Mutating a nanobody against a cupin protein

The target is a Cupin 2 conserved barrel domain-containing protein from Gammaproteobacteria.

Target sequence: MSLQNILQTFAVINPNKQVSTEIADSSLYQRLNEDYNSFKGCELVSCYTFDKDWDSWEIHPAGDELVILMSGLVTFVIESGVETRETCLSKPGDYVVVPKGHWHTARLSKSSTVLFITPGEDTQHRSA

Starting nanobody, numbered sequentially along its chain: QVQLVESGGGLVQPGGSLRLSCVASGFTVRLYAMNWFRQAPGKEREFVAGVEALSGTAYYADSVKGRFTVSRDDAKNTVYLQMNSLKPEDTGVYYCKRLAGKQQDALWGQGTQVTVSS

Every structure here is predicted, and every effect comes from comparing computed interfaces rather than from measurement.

Q: What does Ala33→Met + Leu99→His + Gln104→Phe do to the binder?

A: It is predicted to diminish binding greatly. Originally, Ala33 and Leu99 rest against target His125, while Gln104 hydrogen-bonds to the backbone of target Lys52. The variant cannot be placed reliably, so no single mutation can be blamed.

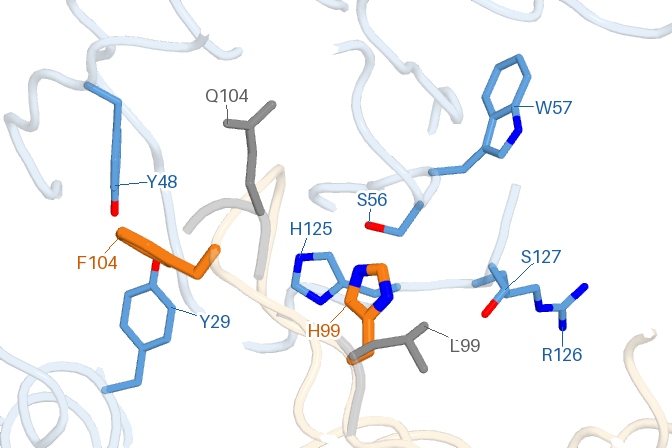
Gln104→Phe and Leu99→His overlaid on the earlier pose, with old side chains gray, new ones orange, and target residues including Tyr48 and His125 blue. Each close-up shows one of several predicted models, with close polar atoms joined by dashes; the description keeps to bonds found in a majority of the models.

Q: How about Leu99→Asn + Gln104→His?

A: The calculation strongly disfavors it, again finding no dependable pose. Asparagine may be a poor substitute for leucine's nonpolar surface against target His125 and Arg126.

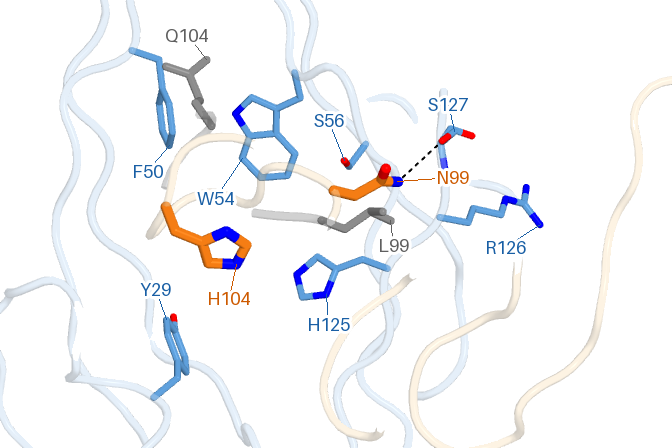
Leu99→Asn + Gln104→His, with target Phe50, Trp54 and His125.

Q: What follows from Leu31→Phe + Tyr59→Phe + Lys102→Gln?

A: This variant is predicted to be deleterious. Both phenylalanines preserve existing contacts, and Phe31 adds target Glu34. Lys102, however, lies among the target's aromatic rings and forms salt bridges with its Glu58 and Glu65. Glutamine substitutes neutral hydrogen bonds, which probably costs more than the new contacts repay.

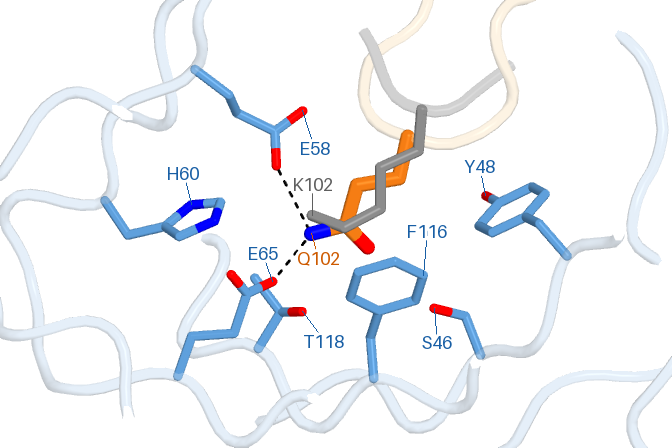
Lys102→Gln, with target Tyr48, Glu58 and Glu65.

Q: How does Leu99→Asp + Asp105→Gln fare?

A: It is predicted to be highly deleterious, and its placement is uncertain. Asp105 has no steady partner in the reference, so suspicion falls on putting a charge where Leu99 meets target His125 and Arg126.

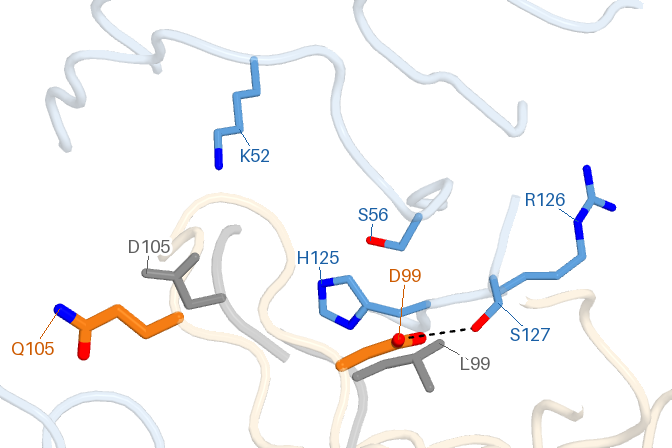
Leu99→Asp + Asp105→Gln, with target Lys52, His125 and Arg126.

Q: And Gly26→Tyr + Gln104→Val?

A: The pair is disfavored by the calculation. Binder position 26 makes no lasting contact either way. The short valine retains target Phe50 but gives up Trp54 and the hydrogen bond to Lys52, a plausible source of the loss.

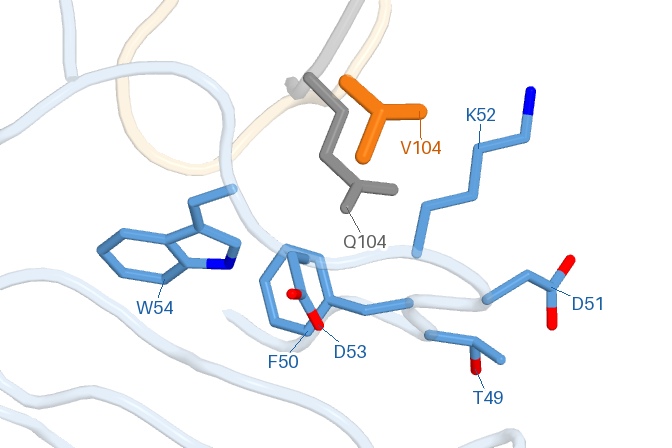
Gln104→Val, with target Phe50, Lys52 and Trp54.

Q: What happens with Tyr32→Met + Gly101→Met?

A: Binding is predicted to diminish sharply. Both original residues only graze the target, and the variant has no trustworthy pose, so the contacts leave this unexplained.

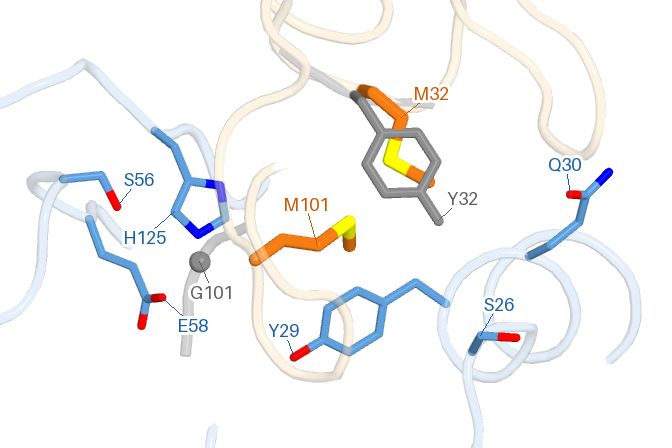
Tyr32→Met + Gly101→Met overlaid on the earlier pose, with target Tyr29, Glu58 and His125.

Q: Where does Leu54→Asn + Tyr59→Glu + Lys102→Asn lead?

A: It is strongly disfavored by the calculation. No reliable complex emerges, but asparagine lacks the length and charge that Lys102 offers target Glu58 and Glu65, which may contribute.

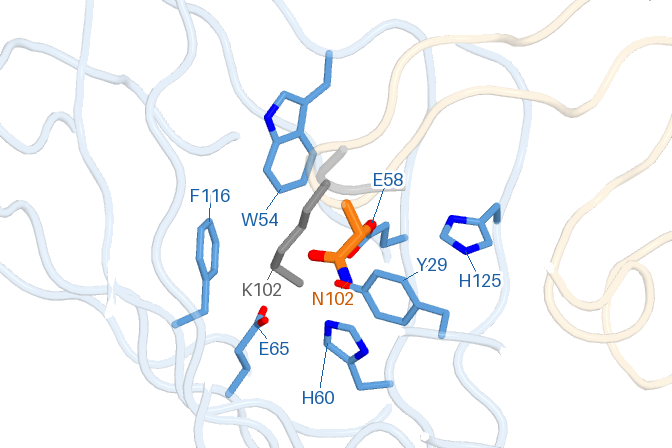
Lys102→Asn, with target Trp54, Glu58 and Glu65.

Q: What about Leu31→Tyr + Gly101→His?

A: This pair is predicted to boost binding and becomes the reference. In CDR1, Tyr31 keeps target Gln30 and Asn33 and extends along the helix to Glu34. In CDR3, His101 settles against target Tyr29 and His125, apparently filling space that glycine leaves empty. Binder Gln103 also moves from target Tyr48 to Phe50, Trp54 and Ser56. Either mutation, or both, could be responsible.

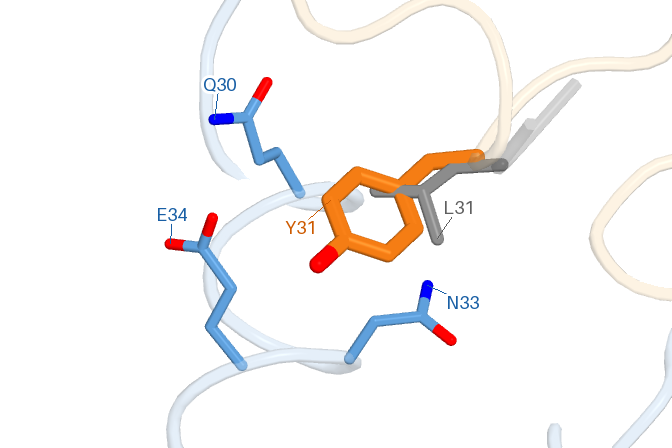
Leu31→Tyr, with target Gln30, Asn33 and Glu34.

Q: From this reference, what does Tyr31→Phe + Tyr59→Arg do?

A: It is predicted to diminish binding greatly. Phe31 holds the same helix contacts, but CDR2 position 59 leaves target Arg126, which also loses its salt bridge to binder Glu52. Repulsion between the arginines is a possible cause.

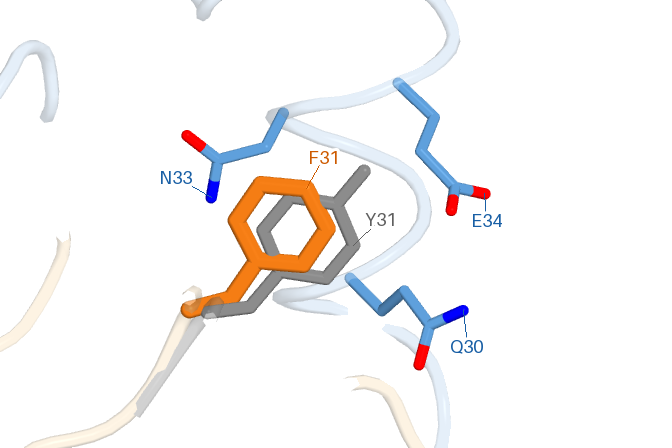
Tyr31→Phe, with target Gln30, Asn33 and Glu34.

Q: How does Glu52→Ala + Tyr59→Trp compare?

A: The calculation heavily disfavors it. Trp59 still lies against target Arg126, while Ala52 forfeits the salt bridge to it and most contact with target Gln124. The lost charge and the bulkier ring cannot be separated as causes.

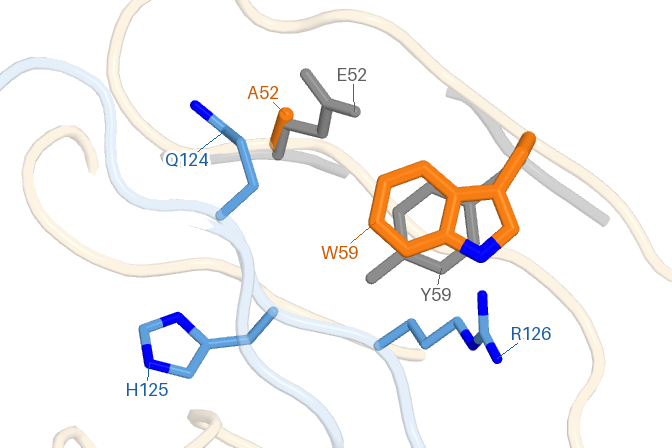
Glu52→Ala + Tyr59→Trp, with target Gln124, His125 and Arg126.

Q: What comes of Lys102→Met + Gln103→Met?

A: The variant is predicted to be highly deleterious. Met102 keeps the aromatic contacts but loses both salt bridges. The pose shifts, and Met103 trades hydrogen bonds with target Asp55 and Ser56 for a patch around Leu28. Nonpolar contact seems insufficient here.

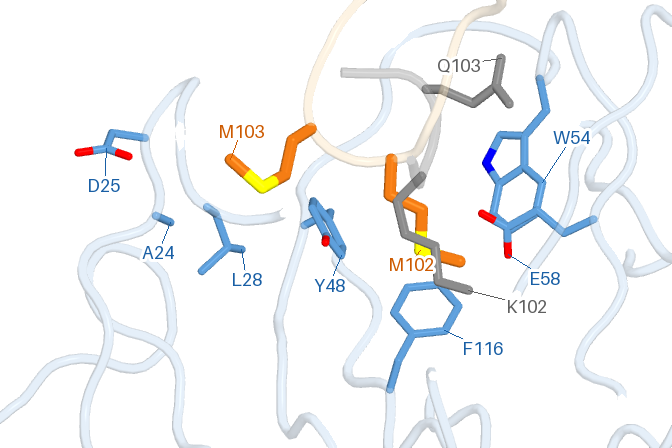
Lys102→Met + Gln103→Met, with target Leu28, Trp54 and Glu58.

Q: And Leu54→Tyr + Lys102→Leu + Gln104→Leu?

A: Predicted binding diminishes sharply. Tyr54 gains a hydrogen bond to target Asn33, and Leu104 adds target Leu28. Yet Leu102 offers the target's glutamates no countercharge, a likely penalty shared by every replacement of this lysine.

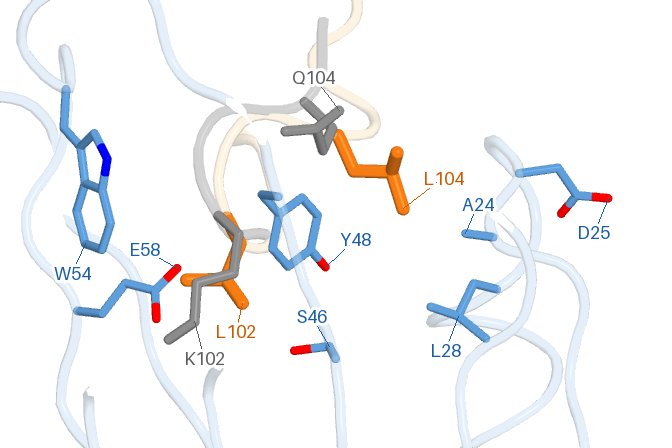
Lys102→Leu and Gln104→Leu, with target Leu28, Tyr48 and Glu58.

Q: What is the effect of Ala100→Gly + Gln103→Asn?

A: It is predicted to be beneficial, and both mutations carry forward. Gly100 forms a backbone hydrogen bond to target His125, perhaps because glycine lets the loop bend more freely. Asn103 keeps target Trp54 and the Asp55 backbone while releasing Phe50 and Ser56. Nearby, Lys102 gains a hydrogen bond to target His60, and Asp105 reaches target Ser26.

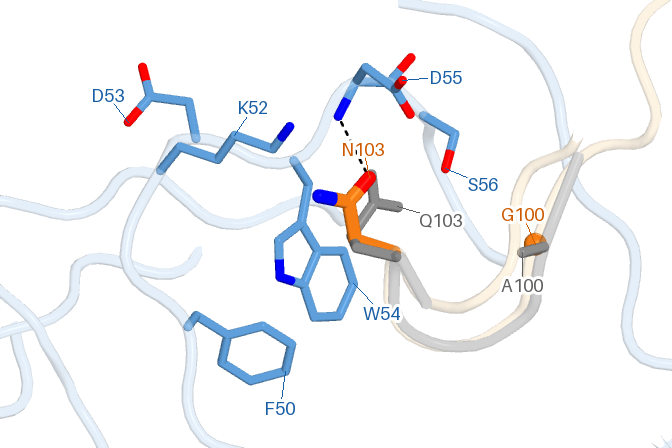
Ala100→Gly + Gln103→Asn, with target Trp54, Asp55 and Ser56.

Q: How does Glu52→Gly + Leu54→Gly + Ala106→Val fare?

A: It is favored by the calculation and becomes the reference. Glu52, by now without its salt bridge, gives up packing against target Gln124, and none of the new residues makes much contact. The benefit may be indirect: Tyr59 gains a hydrogen bond to the backbone of target His125, and Leu99 adds target Ser56.

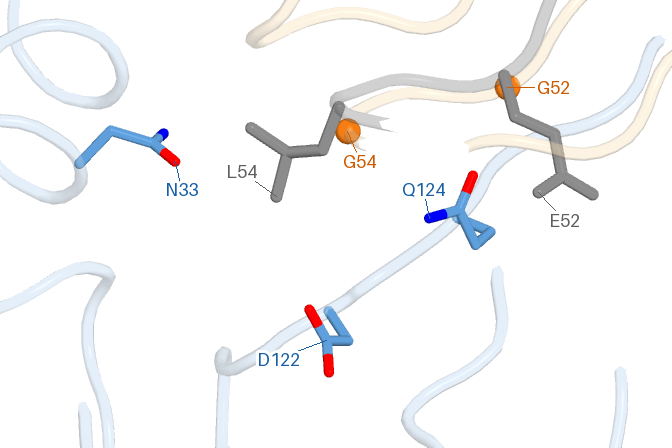
Glu52→Gly and Leu54→Gly, with target Asn33, Asp122 and Gln124.

Q: What happens with Tyr31→Asn + Asn103→Asp?

A: The pair is predicted to diminish binding. Asn31 hydrogen-bonds to target Asn33 but abandons Gln30 and Glu34. Asp103 gains a salt bridge with target Lys52, yet sits near the like-charged target Asp55, which loses its bridge to binder Lys97. Reduced helix coverage and repulsion may both matter.

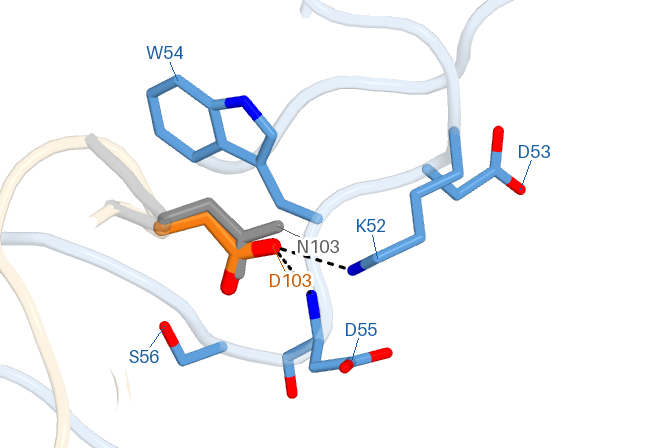
Asn103→Asp, with target Lys52, Trp54 and Asp55.

Q: What about Leu99→Phe + His101→Glu?

A: The calculation disfavors it. Phe99 reaches target Ser127, but binder Phe37 and Tyr59 lose their packing on that strand, suggesting crowding. Glu101 lets go of target His125 and brings negative charge near target Glu58.

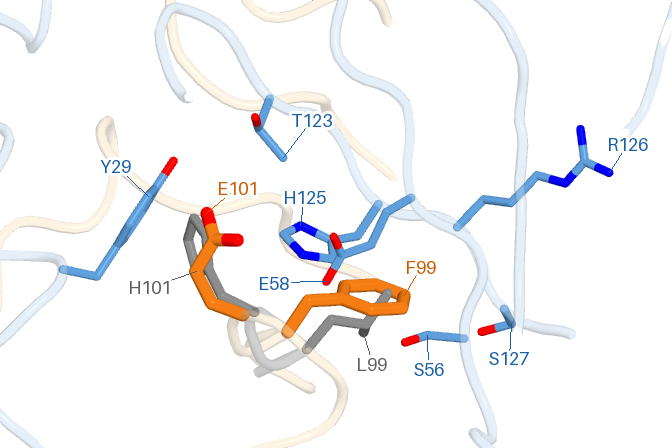
Leu99→Phe + His101→Glu, with target Glu58, His125 and Ser127.

Q: What does Phe27→Tyr + Tyr31→Trp + Gly100→Arg do?

A: It is predicted to be strongly deleterious. Tyr27 has no steady partner, and Trp31 covers the same helix residues as tyrosine. Arg100 loses the backbone hydrogen bond to target His125, so this part of the loop may have little room for a side chain.

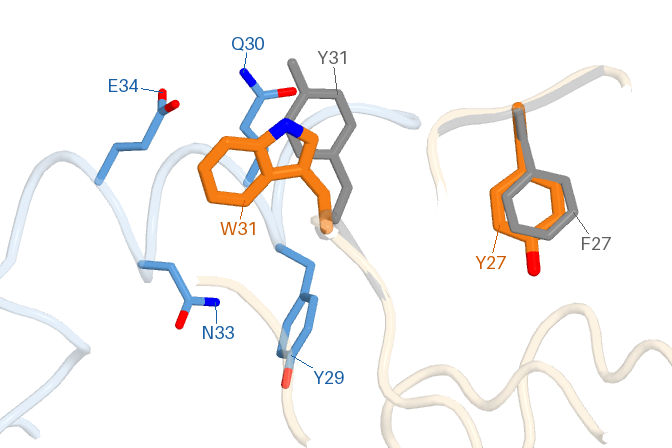
Tyr31→Trp and Phe27→Tyr, with the old binder overlaid on the new pose beside target Gln30, Asn33 and Glu34.

The best design overall combines Leu31→Tyr + Glu52→Gly + Leu54→Gly + Ala100→Gly + Gly101→His + Gln103→Asn + Ala106→Val. The calculation strongly favors it over the start and models its interface with confidence.

Final sequence: QVQLVESGGGLVQPGGSLRLSCVASGFTVRYYAMNWFRQAPGKEREFVAGVGAGSGTAYYADSVKGRFTVSRDDAKNTVYLQMNSLKPEDTGVYYCKRLGHKNQDVLWGQGTQVTVSS

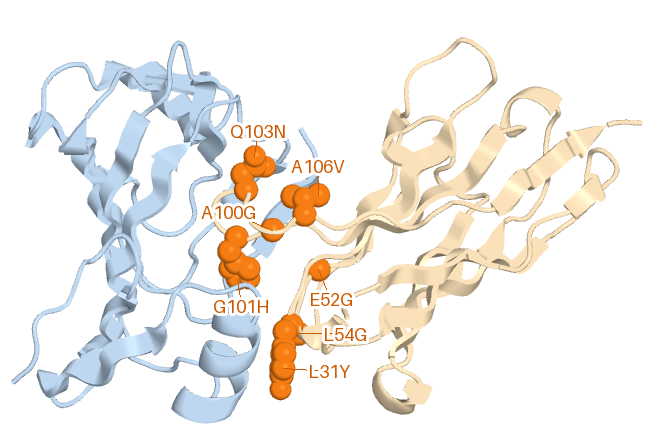
The final complex, with the target pale blue, the binder pale orange and side chains that differ from the start as orange spheres.

For this target, the predictions favor an interface centered on CDR3. Binder position 102 wants lysine, whose long chain lies among target Tyr48, Phe50, Trp54 and Phe116 while its charge meets Glu58 and Glu65. Around it, they favor leucine at 99, glycine at 100 and histidine at 101, all engaging target His125, and a small neutral amide at 103. Binder Lys97 pairs with target Asp55.

Outside that loop, they favor tyrosine at 31 against the target helix and at 59 against target Arg126, and they accept glycines at 52 and 54. Disfavored variants include those that neutralize binder position 102, make 99 polar or bulkier, put charge at 59, or place acids at 101 or 103. Because the mutations always come in groups, each single-position preference remains an inference.